Designing a minibinder for a Bacillales cupin domain protein

The surface covered by this binder was a patch of β-strands and loops on a cupin domain-containing protein from Bacillales. It combined nonpolar side chains and a loop tyrosine with numerous aspartates and glutamates and a few arginines.

Target sequence: MMTDRDTLDVTYPFQGVERRVLAYNDKLMLVEHLLAEGSNFPAHSHYHEQIFYILEGRVKVLCEDTEYEVKAGGSFVIPGGREHSVHAMEDTVSLDIFTPAREEYMP

The binder had 76 residues and met this surface mainly through its first and third helices.

Starting sequence: NPESEARSRRFRARIYQRLQRLLAKAGPDSELGREAQALIDEARAVGFVTEDEDTPEKRAIAIRSFAVLGRWVAQQ

In silico complex, binder last:
Amino acid sequence: MMTDRDTLDVTYPFQGVERRVLAYNDKLMLVEHLLAEGSNFPAHSHYHEQIFYILEGRVKVLCEDTEYEVKAGGSFVIPGGREHSVHAMEDTVSLDIFTPAREEYMP
Amino acid sequence: NPESEARSRRFRARIYQRLQRLLAKAGPDSELGREAQALIDEARAVGFVTEDEDTPEKRAIAIRSFAVLGRWVAQQ
């Protein structure tokens, strides 16, 4: 399944955060997030393995008490089960890949 | 820095597009449609999508726009 990022099939899970599922099947899911500068994706964990890639902007990732800064062109792997949170240091666009697909995000 | 501001302007352009689509779907006589129109008018007044400079006023409009968009999506 493929979508255009300009559609209105989006969700707003947190203040300043837009989520759009771009493609998925049972095994893989690709998600785009927009994070307005200063917004936060709260601390959470999930069994899904996650990679994110920063298309534009810059984030601070807190993963199990270690802080990382990831800017445009950078990527980060979050193994399943690891608690993490994200703070947008600038207006940020990220791509997130999950395996298996996150059922709660499915349209 | 100019590169960062150009990126922020493009980010704001996506938000502005979302507001225009909300207005088209919800209609100008609805509560959320009126809120979207007000934000569109404010955005136009400050060069939200036409000027690179990233100002506190533009950031405030962006955050308010996310809130309105989130409320609209939640009602669908």

Each variant was made from the best design so far and compared with it. All structures and outcomes here came from computed predictions, not from measurements.

(1) Q17N shortened a glutamine on binder helix 1 that only grazed target D6. Predicted binding was essentially unchanged, and the substitution was not kept. N17 had no lasting contact with the target, which suggested that the glutamine's light touch had contributed little.

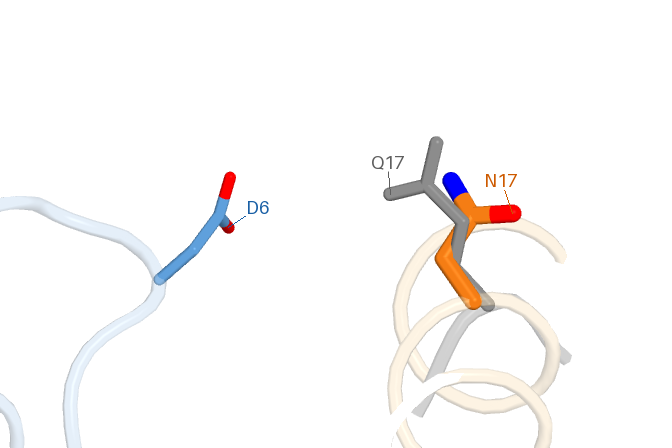
Q17N beside target D6, with the old side chain in gray, the new one in orange and target residues in blue. Here and below, any dashes link polar atoms that lie close in one sampled model; the text follows the consensus of the predictions, so the two can differ.

(2) F66M and V73I came together on helix 3, where F66 lay against target Y12, G16, V17, E18 and A36, and V73 against Y12. The pair was expected to leave the complex about as strong as before, and neither was kept. M66 held all of those contacts except A36, I73 added target T11, and binder K25 reached target L8. Small gains and losses may have cancelled.

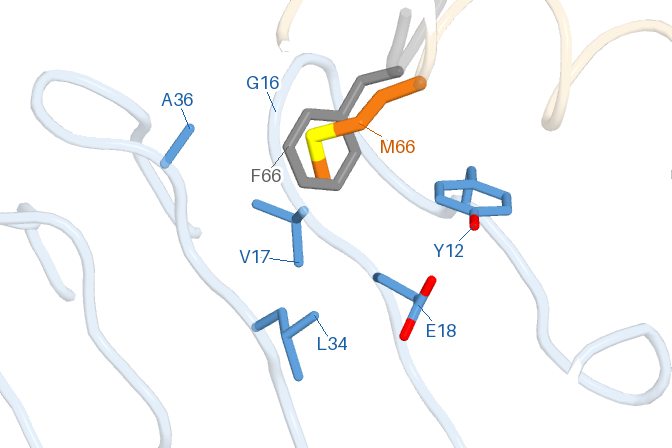
F66M among target Y12, G16, V17, E18, L34 and A36.

(3) S4R replaced a serine near the start of helix 1 that just brushed target E90. The prediction placed this variant far above the best design so far, and it was carried forward. R4 formed a salt bridge with target E37 and packed against E90, while binder F11 gained contact with target T92. A long, positive side chain probably suited these acidic loops, which serine could hardly reach.

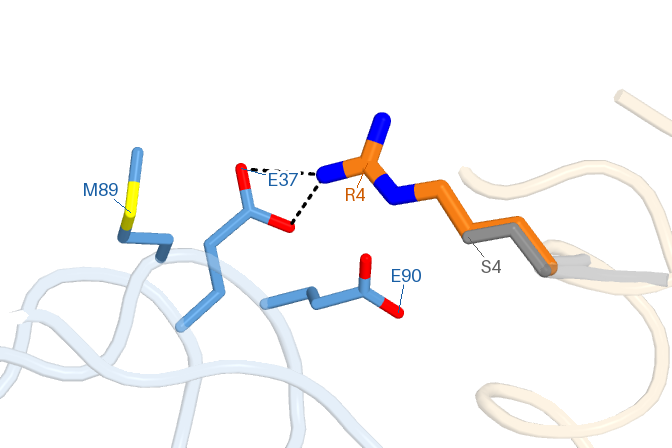
S4R with target E37, M89 and E90.

(4) R14K changed a helix 1 arginine that formed a salt bridge with target E32, rested on L34 and sat near the positive charge of R5. Predicted affinity fell sharply, so R14 stayed. The variant could not be placed on the target with confidence, leaving no contacts to explain why so conservative a change cost so much.

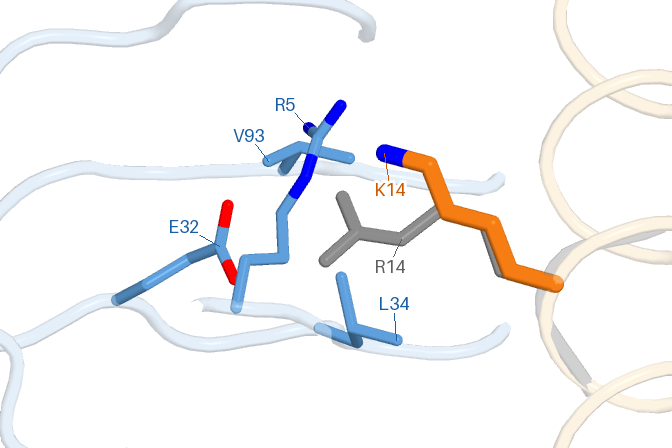
R14K, laid onto the earlier design's pose, with target R5, E32, L34 and V93.

(5) R4S and R59H removed the arginine that engaged target E37 and E90 and altered a helix 3 residue with no consistent target contact. There was little change in predicted binding, and both arginines stayed. S4 only skimmed target E90, but H59 now packed against E37. That contact may have offset the lost salt bridge, although R59H was not tested alone.

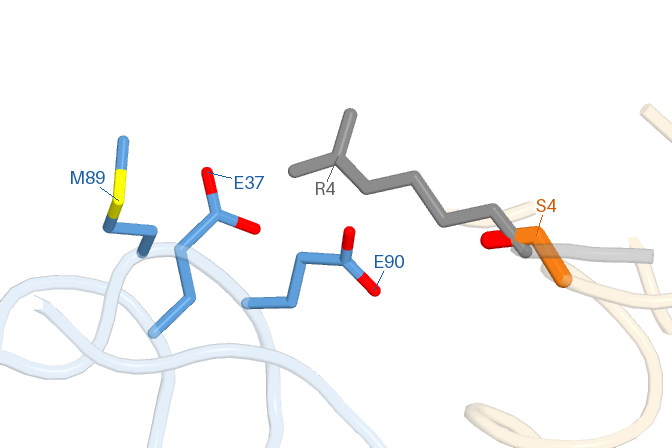
R4S with target E37, M89 and E90.

(6) R14V and R21L made two helix 1 positions nonpolar. R14 had contacted target E32 and L34, and R21 had hydrogen-bonded to the backbone of target D6. The complex was expected to be about as stable as before, and the pair was set aside. V14 still rested on target L34, while L21 lightly touched D6 and L8. The E32 salt bridge seemed dispensable here, perhaps because repulsion from target R5 disappeared with it.

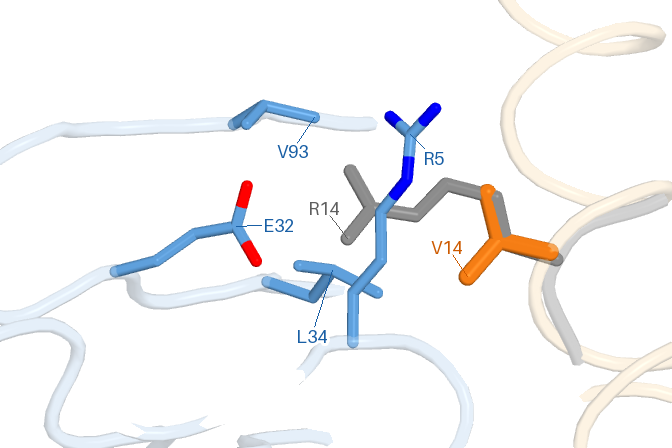
R14V with target R5, E32, L34 and V93.

(7) R18A cut back a helix 1 arginine that formed a salt bridge with target E18, close to target R20. Modelling put the variant far below the best design so far, and it was dropped. No reliable binding pose emerged. The salt bridge was probably an anchor, worth more than any relief from the neighbouring positive charge.

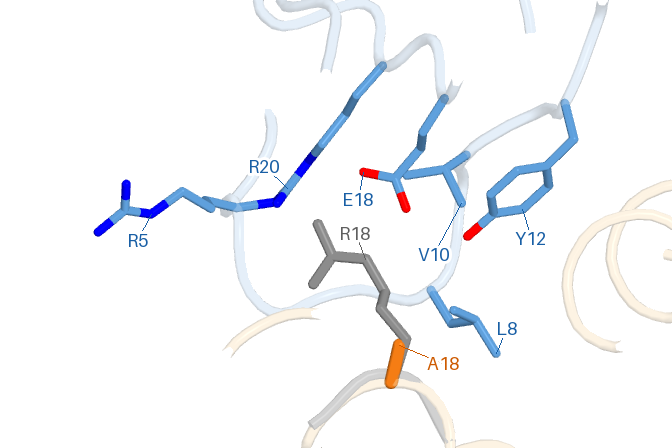
R18A, laid onto the earlier design's pose, with target residues including L8, Y12, E18 and R20.

(8) R14K was combined with W72F on helix 3. R14 had engaged target E32 and L34 near R5, and W72 had leaned on target L8. Predicted affinity rose, and both substitutions were carried forward. K14 and binder F11 now touched target V93, while F72 had no stable target contact. Binder R21 lost its hydrogen bond to target D6, and binder F66 lost target A36. These shifts did not clearly explain the gain. Since R14K alone had fared badly, its effect apparently depended on position 72, and the credit belonged to the pair.

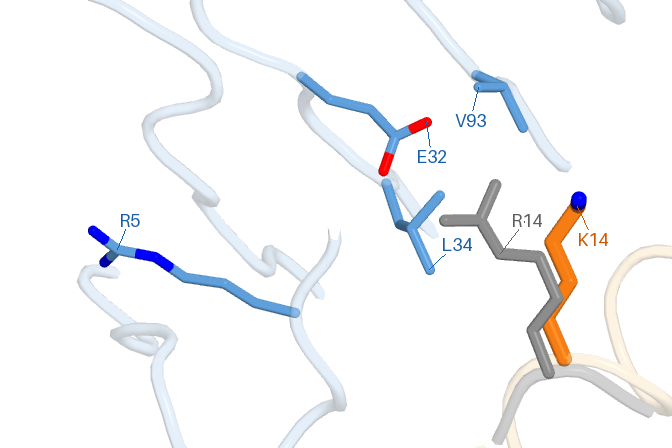
R14K with target R5, E32, L34 and V93.

(9) F11N put a small polar side chain in place of the helix 1 ring that lay across target L34, L35, A36, D91, T92 and V93. The predicted change in binding was a large decrease, and F11 stayed. The variant's position on the target was uncertain. Asparagine presumably could not cover this broad, partly nonpolar patch as the ring had.

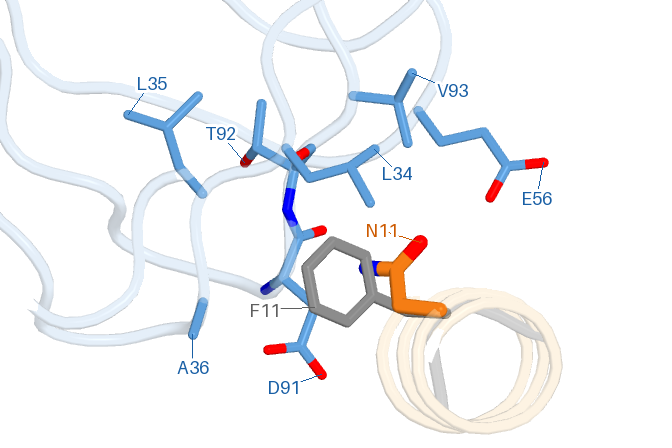
F11N, laid onto the earlier design's pose, with target L34, L35, A36, E56, D91, T92 and V93.

(10) F72V shrank a helix 3 residue that had no persistent contact with the target. It was expected to weaken the complex greatly and was discarded. V72 made no steady contact either, but elsewhere binder R4 lost a hydrogen bond to the backbone of target M89, binder I63 left target Q15, and binder R18 came near the like charge of target R5. A large aromatic residue here may have helped hold the helices in position.

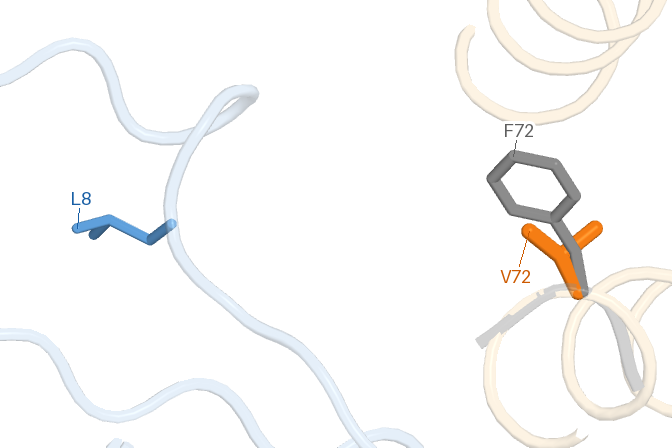
F72V near target L8.

(11) F11L exchanged the ring covering target L34 to A36 and D91 to V93 for a smaller, branched nonpolar side chain. The calculation placed it well below the best design so far, and F11 was retained. There was no trustworthy pose to inspect. Together with F11N, this large loss suggested that the site needed the size and flat shape of phenylalanine as well as its hydrophobicity.

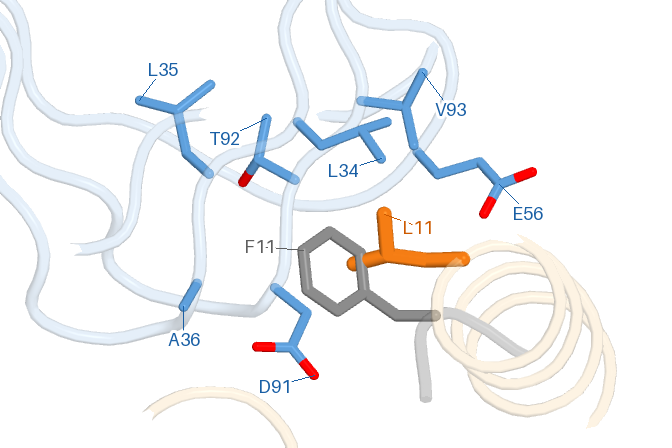
F11L with target L34, L35, A36, E56, D91, T92 and V93.

(12) R18Q put a neutral amide where arginine both packed against target E18 and paired with its charge. Modelled affinity fell steeply, and the variant was not kept. No dependable pose was found. Glutamine can donate hydrogen bonds, but it probably lacked the charge and reach that this glutamate called for.

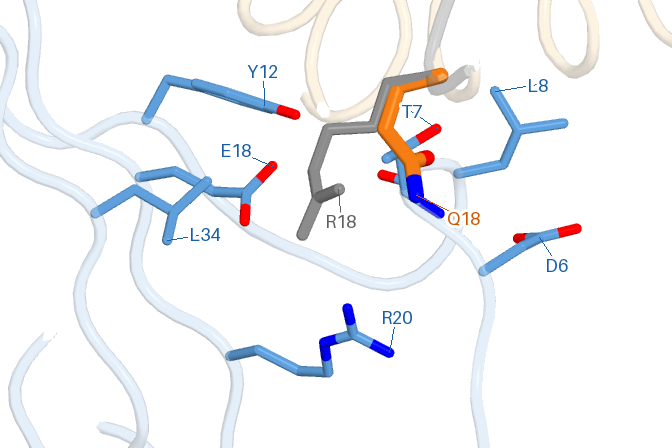
R18Q, laid onto the earlier design's pose, with target residues including T7, L8, E18 and R20.

(13) R18T replaced the same partner of target E18 with a short, β-branched residue. Computed binding showed a large decrease, so R18 stayed. Once more the binder could not be confidently positioned. Threonine is a poor helix former, but helix-friendly alanine had also done badly, making the missing salt bridge the likelier common cause.

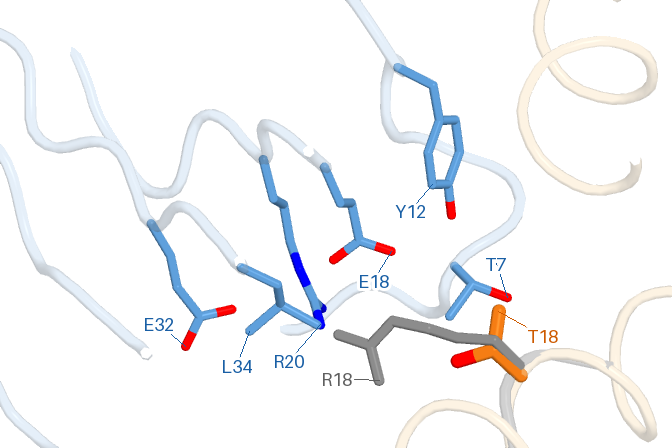
R18T, laid onto the earlier design's pose, with target T7, Y12, E18, R20, E32 and L34.

(14) R4Y replaced the arginine that paired with target E37, hydrogen-bonded to the M89 backbone and lay against E90, near target R58. The substitution was expected to make the complex much weaker and was dropped. Y4 still packed against target E90 and hydrogen-bonded to E37, but the salt bridge and backbone bond were gone, and binder K14 lost target V93. A rigid, neutral ring seemed a poor match for these acidic loops.

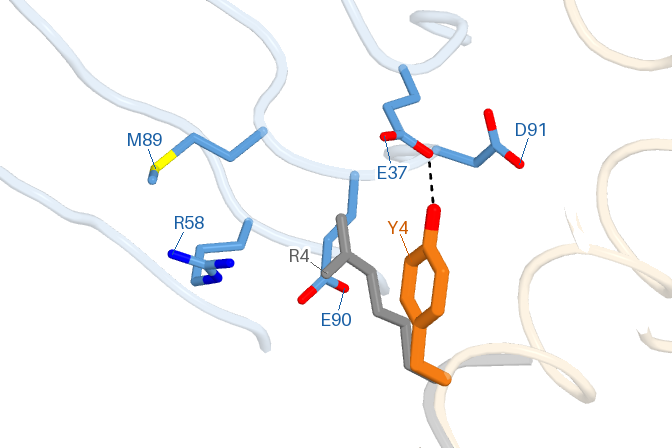
R4Y with target E37, R58, M89, E90 and D91.

(15) V73A trimmed a helix 3 valine that rested on target Y12. The prediction put it about level with the best design so far, and V73 stayed. A73 still touched target Y12, binder F66 regained target A36, and binder I63 lost target Q15. As V73I had also hinted, side-chain size appeared to matter little here.

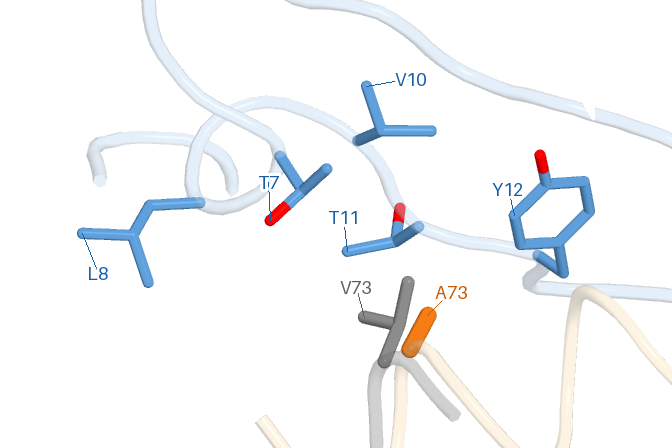
V73A with target T7, L8, V10, T11 and Y12.

(16) D54P removed a negative charge from a binder loop close to target E37 and D91, both also negative. Predicted affinity stayed roughly level, and the substitution was not adopted. P54 made no regular target contact, and binder K14 lost target V93. The repulsion may have been mild, or proline may have cost as much as it relieved.

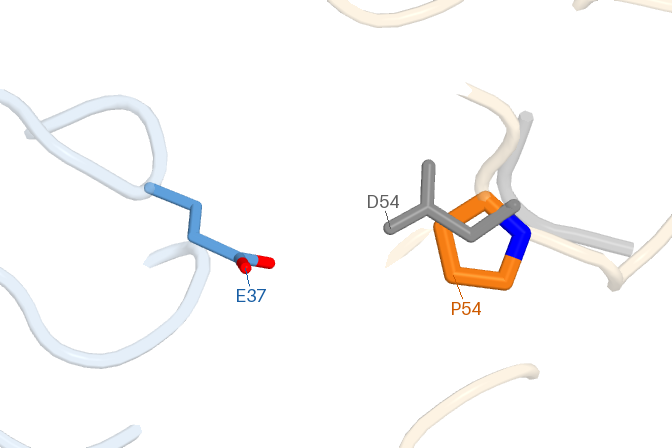
D54P near target E37.

(17) A62L enlarged a helix 3 alanine that had no sustained contact with the target. The predicted change in binding was a large increase, and the variant became the best design so far. L62 itself only grazed target A36 and D91. On helix 1, R18 gained packing against target L8 and lost it against E18, R21 settled against target T7 and L8, and F11 and K14 left target V93. The leucine's light contacts hardly explained the gain, so its bulk may have adjusted how the whole binder sat.

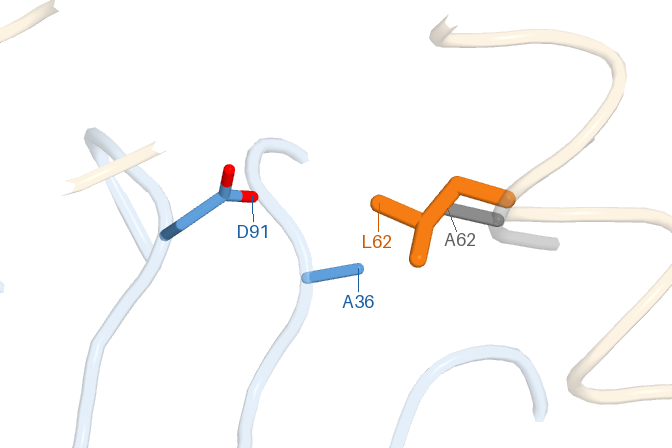
A62L with target A36 and D91.

(18) K14H changed the helix 1 lysine that lay against target L34. It was expected to weaken the complex, and K14 was kept. H14 scarcely reached L34, and binder R18 now sat near the like charge of target R20. Looser packing and added repulsion could both have contributed.

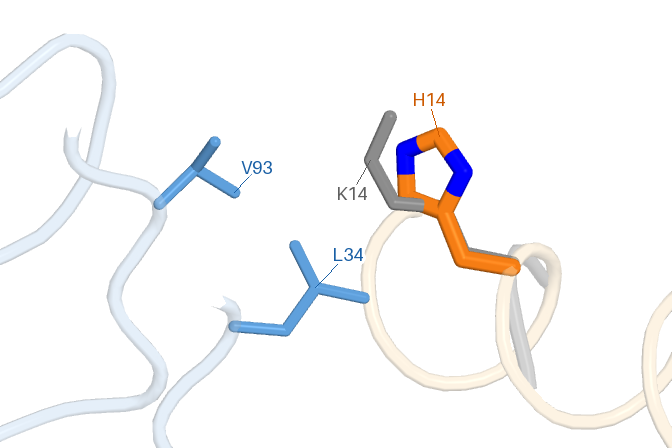
K14H with target L34 and V93.

(19) R4S, this time alone, removed the side chain that engaged target E37, M89 and E90 near R58. Modelling placed it below the best design so far, and R4 stayed. S4 made only glancing contact with target E90, binder R21 lost target T7, and binder R18 approached target R20. The result supported the idea that the acidic loops favored arginine's charge and reach.

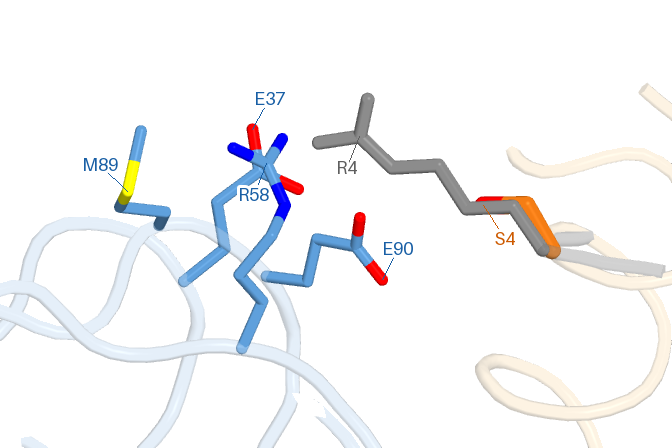
R4S with target E37, R58, M89 and E90.

The best design overall was variant 17, carrying S4R, R14K, A62L and W72F. It was predicted to bind far better than the starting design, and its interface was modelled with confidence.

Final sequence: NPEREARSRRFRAKIYQRLQRLLAKAGPDSELGREAQALIDEARAVGFVTEDEDTPEKRAILIRSFAVLGRFVAQQ

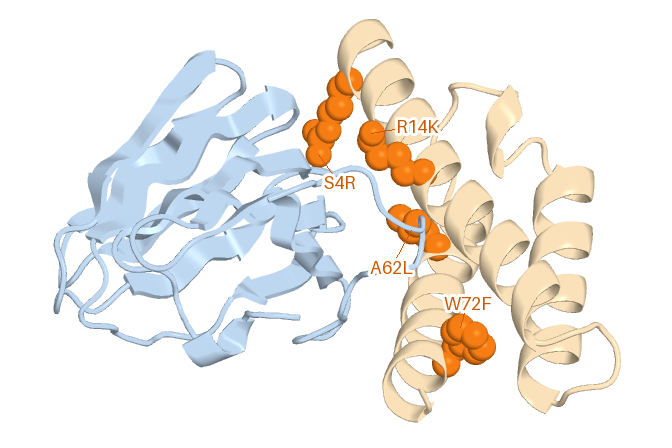
The final complex, with the target in pale blue, the binder in pale orange and side chains that differ from the start as orange spheres.

For this target, the predictions favored an aromatic centre surrounded by positive charges. Binder F11 covered the patch around target L34, A36 and T92, while binder R18 paired with target E18 and binder R4 with target E37. In the final model, binder R7, R10, R21, K25 and R59 formed further salt bridges, although none was tested alone. On helix 3, nonpolar F66, L69 and V73 gathered around target Y12, with some latitude at positions 66 and 73. Leucine was favored at binder position 62 and an aromatic ring at 72, despite little direct contact, and lysine at 14 was favored over arginine only together with F72.

The changes to avoid, by these predictions, were smaller side chains in place of binder F11 or F72, neutral ones in place of R18, histidine at 14, and loss of R4 with nothing to compensate for it.